# Mutating an antibody Fv against a bacterial DUF465 domain-containing protein

The target, a bacterial DUF465 domain-containing protein: MLTIIKSVLKSLELFLTLKNKKFYYDLHTEHNDREYAITQAIEKLRDSGNSNDADRADLLRDRLAAERERFEHISAFYTETK

The starting Fv, numbered sequentially along each chain: VH: EVQLVESGGGLVQPGGSLRLSCAASGFILFFHRIHWVRQAPGKGLEWVASINPFKGNTYYADSVKGRFTISADTSKNTAYLQMNSLRAEDTAVYYCARETSTGSLYWGQGTLVTVSS VL: DIQMTQSPSSLSASVGDRVTITCRASQRISYSSFVAWYQQKPGKAPKLLIYSDNKLQSGVPSRFSGSRSGTDFTLTISSLQPEDFATYYCQQSSDDGSLTFGQGTKVEIK

Folding the sequences together gives this model.
């Protein structure tokens, strides 16, 4: 009885660990995709040589900084302990 | 609370090897870029190597390429720096650092490596 | 590939002085790369002051500020305090996973 209970608890712990890891993986993948999209938009505007596009690139740069700060805050709530 | 604790520094002869460890707590190492940064006595900060365990990429400064290997053991939440063919100019305090989403760094306290006869 | 050149390499100042430290990129950096500023005292690890060019880290006094103009990045201490005598470094992250640090600026008591 005690051995079976220990085995069930160990299996549950493993399942929760794997589910938690997938959630973190999906969270980071989504953030990386957003960063990539913003970064590509900035690079396109930077390369144009137009002063209006340079100002718009600076605004997107501010947005990128805000998104990174937001993600750093959000990701700090999800800590996997082993 | 984010913590990085380096260990494994010490005195080693030229041509020798040493492995540094960086034990991380307060975050999941797998999801973050980890750097080794060194500082020779009285000198500035020098980037050495980085690992992105999430993407599986490693990067090295030219001064250590082929001699040093960065790695991570995600089950132990620990990064490593294997240093081979050590030279006197490798003498430094070695810091482990975690890169934040904003590109800044959380620093460990450092471990001293002395390469001397 | 990109170098960060700090100036001055050292300075002497009195308590209450305004101190300005500049980092210049050797080439135009990526618009997605941001500069952080660190304070380091002897025997200690660097301490983050400013991230994302101009954002103040939590717990850092408001006398510290950062700014960007093109490839020039500036750290300002509006009124120098006794605890601010230290070495300061700028840092940026590269797309290839590397880091670049400025050479450092030592702020000494006059």

All structures and binding outcomes here are computer predictions, not measurements.

Candidate 1. If light-chain F34L is introduced, the predicted verdict for binding is severe impairment. Phe34 rests against target Arg61, Leu64 and Ala65, whereas the leucine variant cannot be placed reliably. Leucine is also hydrophobic, so this patch probably needs the ring's broad, flat face. The starting design remains the current lead.

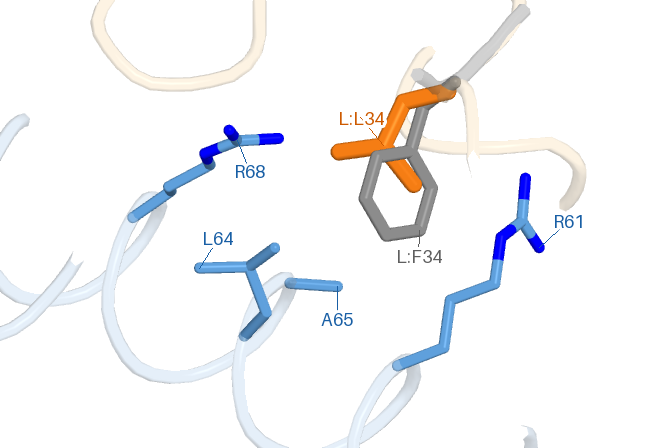
Light-chain F34L overlaid on the earlier pose near target Arg61, Leu64 and Ala65, with the old side chain gray, the new one orange and target residues blue. Here and below, any dashes link polar atoms that lie close in one sampled model; some don't hold up in repeat predictions, and the text doesn't count them.

Candidate 2. Here's the takeaway for heavy-chain T102Q + light-chain F34Y + light-chain D53W: predicted binding deteriorates sharply. No dependable pose emerges. In the current lead, heavy-chain Thr102 lies against target Arg68 and Glu69, and light-chain Asp53 forms a salt bridge with target Arg61. Tryptophan cannot supply that charge, and all three replacements add bulk, so any could be responsible.

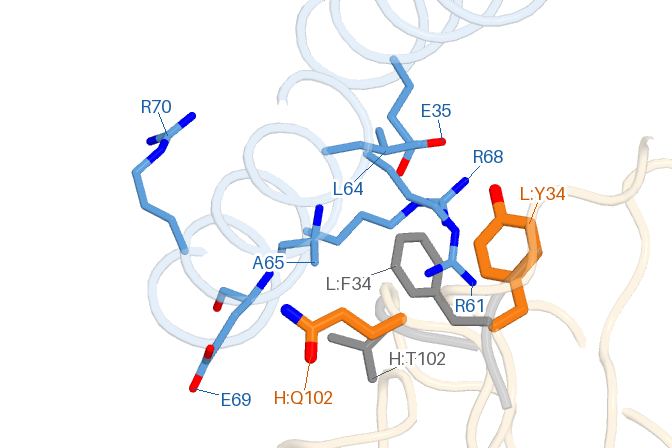
Light-chain F34Y and heavy-chain T102Q overlaid on the earlier pose near target Arg61, Leu64, Ala65, Arg68 and Glu69.

Candidate 3. With heavy-chain S101A, predicted binding goes up. Alanine gives up serine's side-chain hydrogen bond to target Glu72 but keeps the backbone bond and the packing. Elsewhere, heavy-chain Phe31 gains a backbone hydrogen bond to target Tyr24, Phe54 settles against the same residue, and Ile28 leaves target Thr79. The hydroxyl may not have repaid the cost of shedding its water. This becomes the current lead.

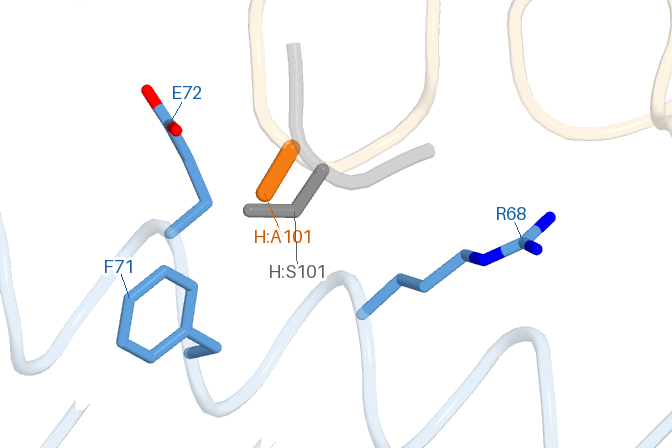
Heavy-chain S101A beside target Arg68, Phe71 and Glu72.

Candidate 4. The expected effect on affinity of light-chain D96P is negligible. Neither residue touches the target consistently, which probably explains why this CDR-L3 position can lose a charge and accept a stiffer backbone. The mutation is not kept.

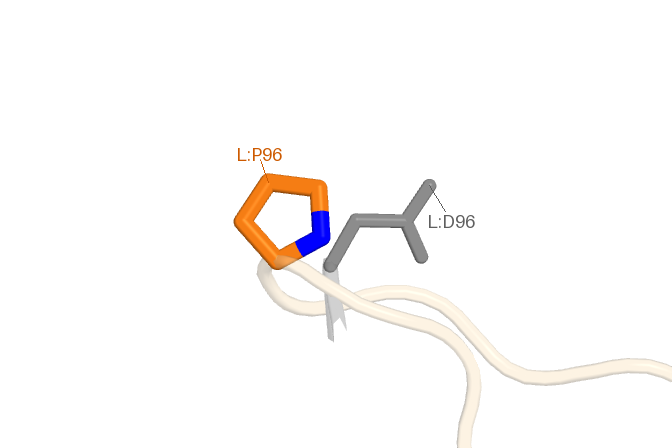
Light-chain D96P, with no target residue near enough to draw.

Candidate 5. The modelled effect of light-chain S32R + S94Y on binding is positive. Arg32 retains serine's backbone hydrogen bond to target Arg68 and lays its long side chain against target Thr39 and Leu64. Position 94 makes no lasting contact before or after. The added packing is a plausible cause, although neither mutation is tested alone. Both enter the current lead.

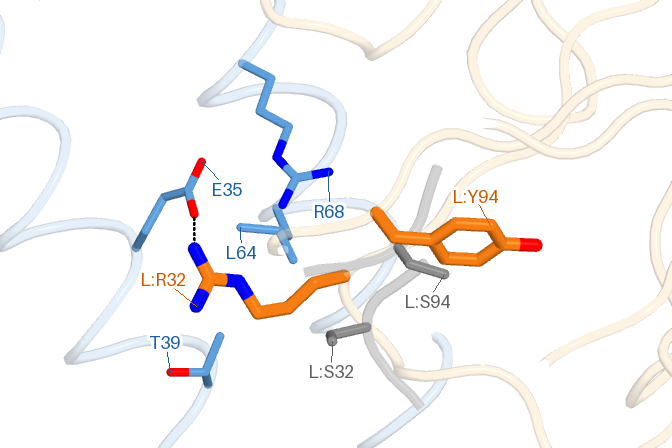
Light-chain S32R and S94Y, with target Glu35, Thr39, Leu64 and Arg68.

Candidate 6. If heavy-chain G26R is introduced, the computed verdict for binding is essentially no change. Glycine and arginine make the same backbone-to-backbone hydrogen bond with target Thr81, an interaction that needs no side chain. Heavy-chain Val2 and light-chain Tyr31 gain some packing while heavy-chain Ile28 loses some. The current lead stands.

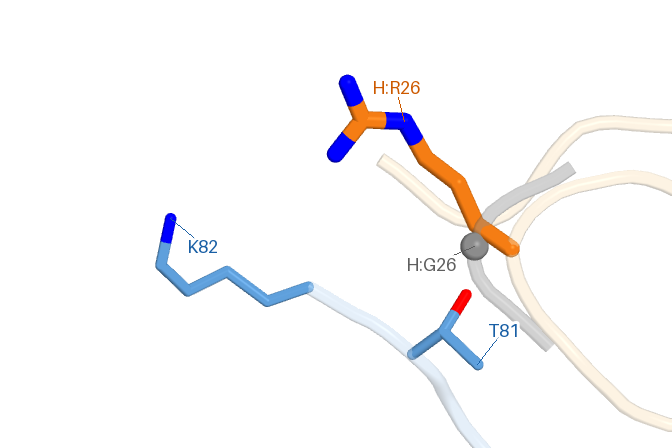
Heavy-chain G26R beside target Thr81 and Lys82.

Candidate 7. For heavy-chain F27L + light-chain S52P, the takeaway is that predicted binding falls steeply. Heavy-chain Phe27 lies against target Glu80, and light-chain Ser52 only grazes target Ala65 and Glu69; the variant has no trustworthy pose. Losing the ring could loosen CDR-H1, or proline could distort CDR-L2 beside the Asp53 salt bridge. Neither mutation is kept.

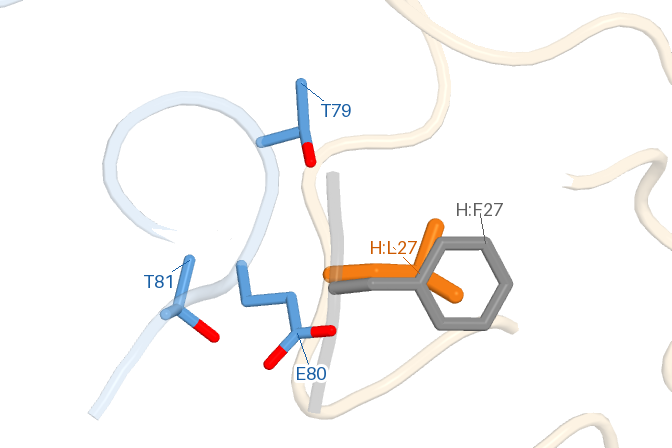
Heavy-chain F27L near target Thr79, Glu80 and Thr81.

Candidate 8. What happens with heavy-chain K55R + heavy-chain T102S + light-chain R32F is that modelled binding goes far down. The Fv adopts a different pose. Heavy-chain position 55, formerly brushing target His28, now forms a salt bridge with target Asp33 and meets Tyr36. Heavy-chain Ser102 only skims target Arg68 and Glu72, losing threonine's packing. Light-chain Phe32 meets target Ile42 and Ala57 in place of Thr39, Leu64 and Arg68. The new contacts apparently cannot replace the old arrangement, and the current lead stays.

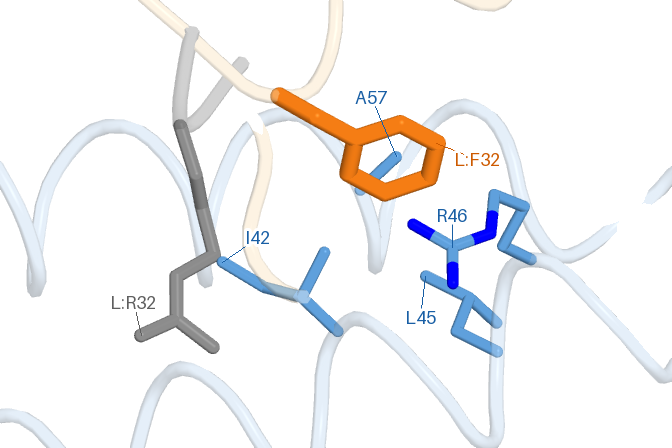
Light-chain R32F near target Ile42, Leu45, Arg46 and Ala57, with the old binder overlaid on the new pose.

Candidate 9. The predicted effect on affinity of heavy-chain F30M + heavy-chain F31V + light-chain R32G is strongly detrimental. In the current lead, heavy-chain Phe30 touches target Lys21, and Phe31 touches target Tyr24 and Thr79. The variant removes both rings and the light-chain arginine side chain, and finds no convincing pose. Lost packing surface is a likely cause, but the blame cannot be divided.

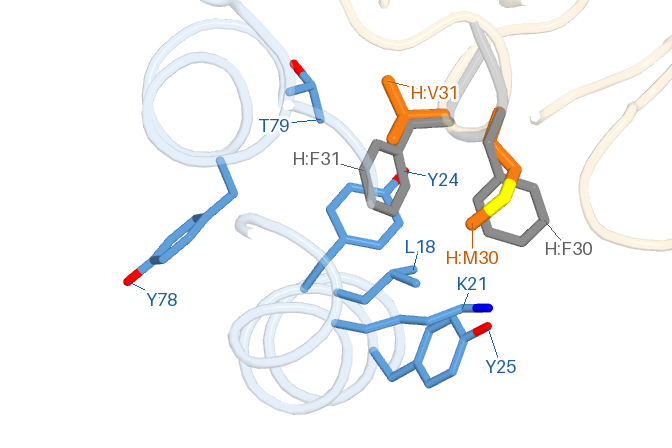
Heavy-chain F30M and F31V overlaid on the earlier pose near target Lys21, Tyr24 and Thr79.

Candidate 10. The effect of heavy-chain K55N + R98N on computed binding is negative. Lys55 merely brushes target His28, but Arg98 forms salt bridges with target Glu72 and Glu80. Neither asparagine holds a contact, and CDR-H1 shifts its packing toward target Phe71 and Ser75. A short, neutral amide is probably a poor substitute for arginine beside these acids. The pair is dropped.

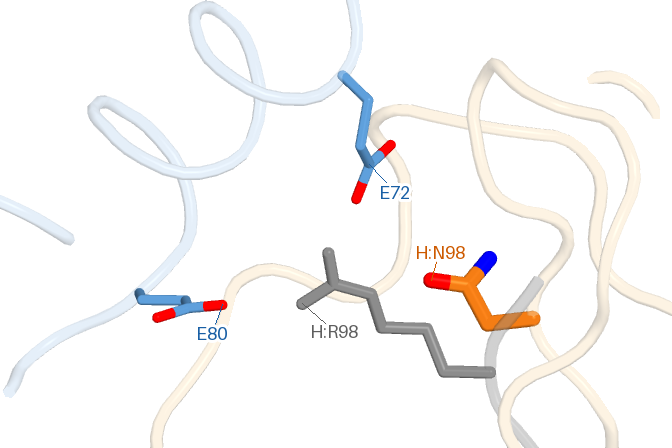
Heavy-chain R98N with target Glu72 and Glu80.

Candidate 11. If heavy-chain G103K + light-chain R32S + light-chain N54D is introduced, the predicted verdict for binding is improvement. Where glycine made no steady contact, heavy-chain Lys103 forms a salt bridge with target Glu35 and lies along target Arg68, despite their like charges. Light-chain position 32, serine again, only grazes the target, so its arginine is dispensable in this setting. Light-chain position 54 remains out of contact. Among smaller shifts, heavy-chain Ala101 gains packing on target Phe71. The salt bridge is the likeliest contributor, though it is not isolated, and all three mutations pass into the current lead.

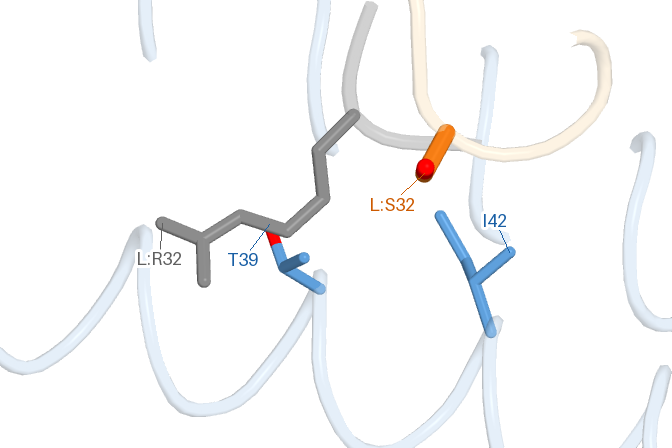
Light-chain R32S near target Thr39 and Ile42, with the old binder overlaid on the new pose.

Candidate 12. Here's the takeaway for heavy-chain I28L + light-chain Y31G + light-chain D53L: expected binding deteriorates greatly. No reliable pose is found. Heavy-chain Ile28 normally meets target Thr79 through packing and a backbone hydrogen bond, while light-chain Tyr31 covers target Ile42, Arg46 and Ala57. Glycine offers no such cover, and leucine at light-chain 53 cannot pair with target Arg61. Either loss could matter, as could reshaping Ile28. The current lead stands.

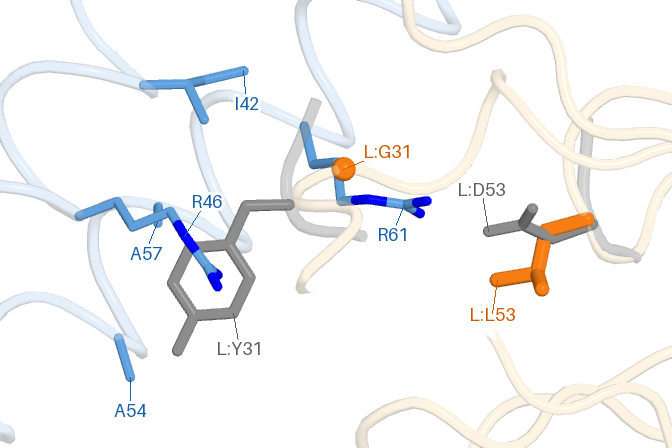
Light-chain Y31G and D53L overlaid on the earlier pose near target Ile42, Arg46, Ala57 and Arg61.

Candidate 13. With heavy-chain K55V + light-chain I29V + light-chain D96P, predicted binding stays put. Heavy-chain Lys55 and light-chain Ile29 lose glancing contacts with target Asn32 and Arg46, respectively, and light-chain position 96 remains uninvolved. None is kept, but this tolerance at position 55 points toward Arg98 as the costlier loss in candidate 10.

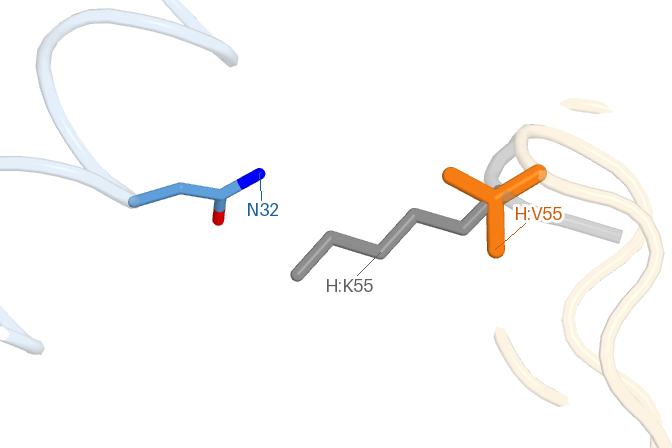
Heavy-chain K55V near target Asn32.

Candidate 14. The expected effect on affinity of light-chain I29V alone is next to none. Valine keeps isoleucine's branched, hydrophobic character and gives up only a faint contact with target Arg46, which seems to contribute little. The current lead is unchanged.

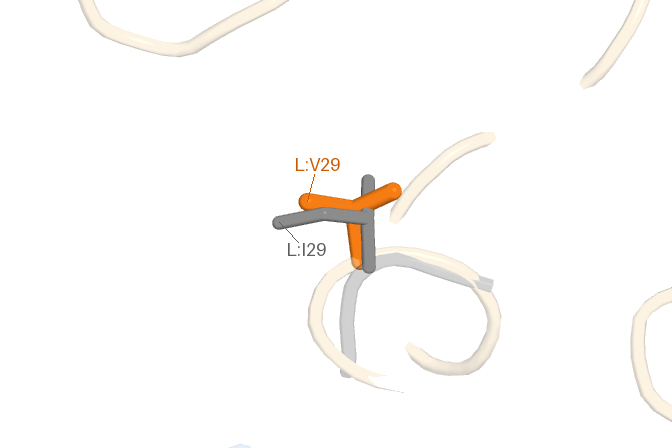
Light-chain I29V, with no target residue close enough to show.

Candidate 15. The modelled effect of light-chain S30Y on binding is neutral. Serine skims target Arg46 and Arg61, whereas tyrosine skims target Glu43, to which light-chain Ser32 gains a hydrogen bond. The ring apparently finds no surface to settle on, and it is not kept.

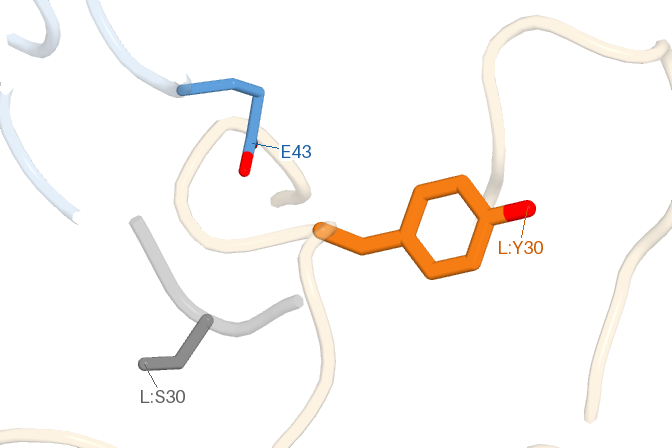
Light-chain S30Y near target Glu43, with the old binder overlaid on the new pose.

Candidate 16. If light-chain I29V + D96P + G97S is introduced, the computed verdict for binding is no real change. Val29 again loses the light touch on target Arg46, and positions 96 and 97 stay uninvolved. The hydrogen bond from light-chain Ser32 to target Glu43 reappears, again without a predicted gain. The current lead stays.

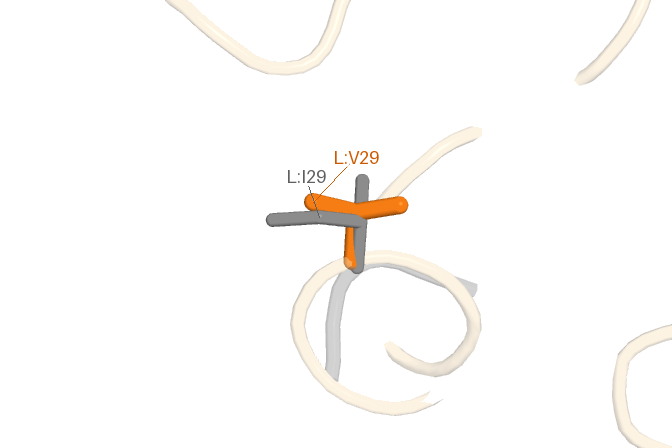
Light-chain I29V, with no target residue within drawing range.

Candidate 17. For heavy-chain H32N + K103G, the takeaway is that predicted binding drops heavily. Asn32 loses histidine's hydrogen bond and packing with target Thr79, and Gly103 loses the contacts with target Glu35 and Arg68. Heavy-chain Val2, Gly26 and Phe27 also release target Glu80 and Thr81, and new packing elsewhere does not compensate. Earlier leads managed with Gly103, so His32 may well matter too. Neither mutation is kept.

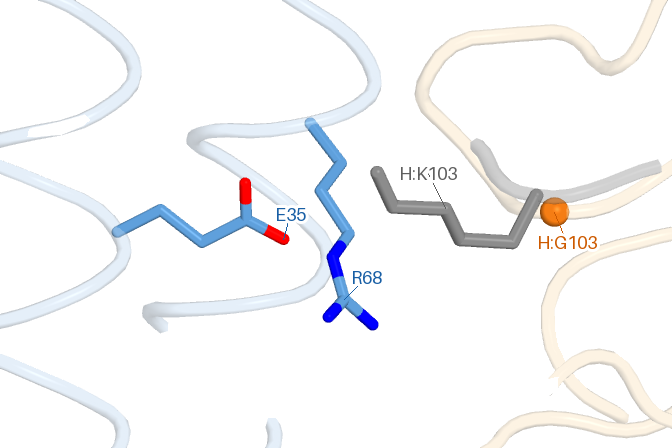
Heavy-chain K103G with target Glu35 and Arg68.

Candidate 18. What happens with heavy-chain R98Q + light-chain Y31L is that modelled binding goes down. Heavy-chain Gln98 loses the salt bridges to target Glu72 and Glu80, and heavy-chain backbone bonds to target Thr79 and Thr81 disappear. Light-chain Leu31 keeps tyrosine's contacts with target Ile42, Arg46 and Arg61 but misses Ala57. Together with candidate 10, this suggests that position 98 needs its charge, although the smaller leucine may share the cost. The pair is dropped.

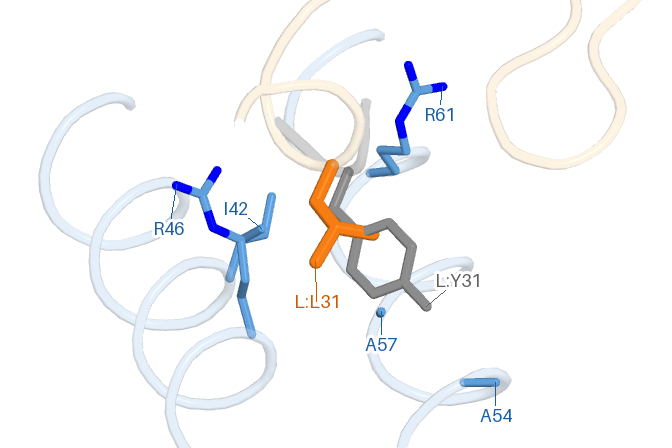
Light-chain Y31L near target Ile42, Arg46, Ala57 and Arg61.

The best design overall is candidate 11, carrying heavy-chain S101A + G103K and light-chain N54D + S94Y. It is predicted to bind far better than the starting Fv, with moderate confidence in the modelled interface.

Its sequence: VH: EVQLVESGGGLVQPGGSLRLSCAASGFILFFHRIHWVRQAPGKGLEWVASINPFKGNTYYADSVKGRFTISADTSKNTAYLQMNSLRAEDTAVYYCARETATKSLYWGQGTLVTVSS VL: DIQMTQSPSSLSASVGDRVTITCRASQRISYSSFVAWYQQKPGKAPKLLIYSDDKLQSGVPSRFSGSRSGTDFTLTISSLQPEDFATYYCQQSYDDGSLTFGQGTKVEIK

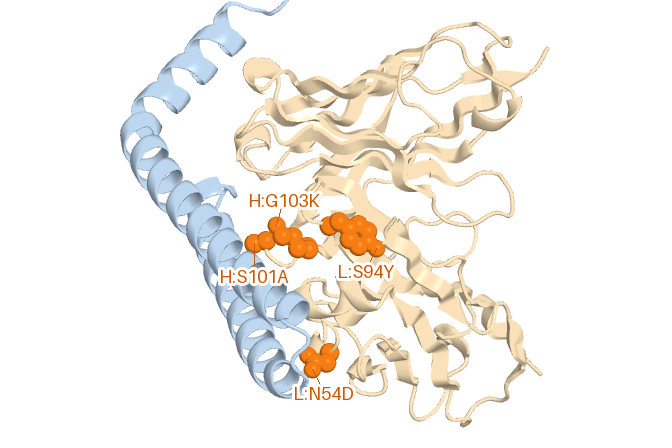
The final complex, with the target pale blue, the binder pale orange and side chains that differ from the start as orange spheres.

The predictions favor a binder that combines ring packing with well-placed charges along this target's helices. On the light chain, that means Phe34 against target Arg61, Leu64 and Ala65, a large side chain such as Tyr31 over target Ile42, Arg46 and Ala57, and acidic Asp53 facing target Arg61. The untested framework residues Tyr51 and Arg68 add polar contacts with target Glu69 and Asp58, respectively.

On the heavy chain, they favor basic Arg98 for target Glu72 and Glu80, basic Lys103 for target Glu35, and small, nonpolar Ala101 against target Phe71 and Glu72, with Thr102 on target Arg68. Phe27, Ile28 and His32 hold the target's tail around Thr79 and Glu80, while Phe31 and Phe54 cover the region around target Tyr24 and Tyr25. Only the preferences for light-chain Phe34 and heavy-chain Ala101 rest on single mutations; the others are inferred from combinations and contacts.

The predictions argue against shrinking the contacting aromatic residues or neutralizing the salt bridges. They show little to gain from the substitutions tried at heavy-chain 26 and 55 or light-chain 29, 30, 96 and 97, where the lead's side chains contribute little contact.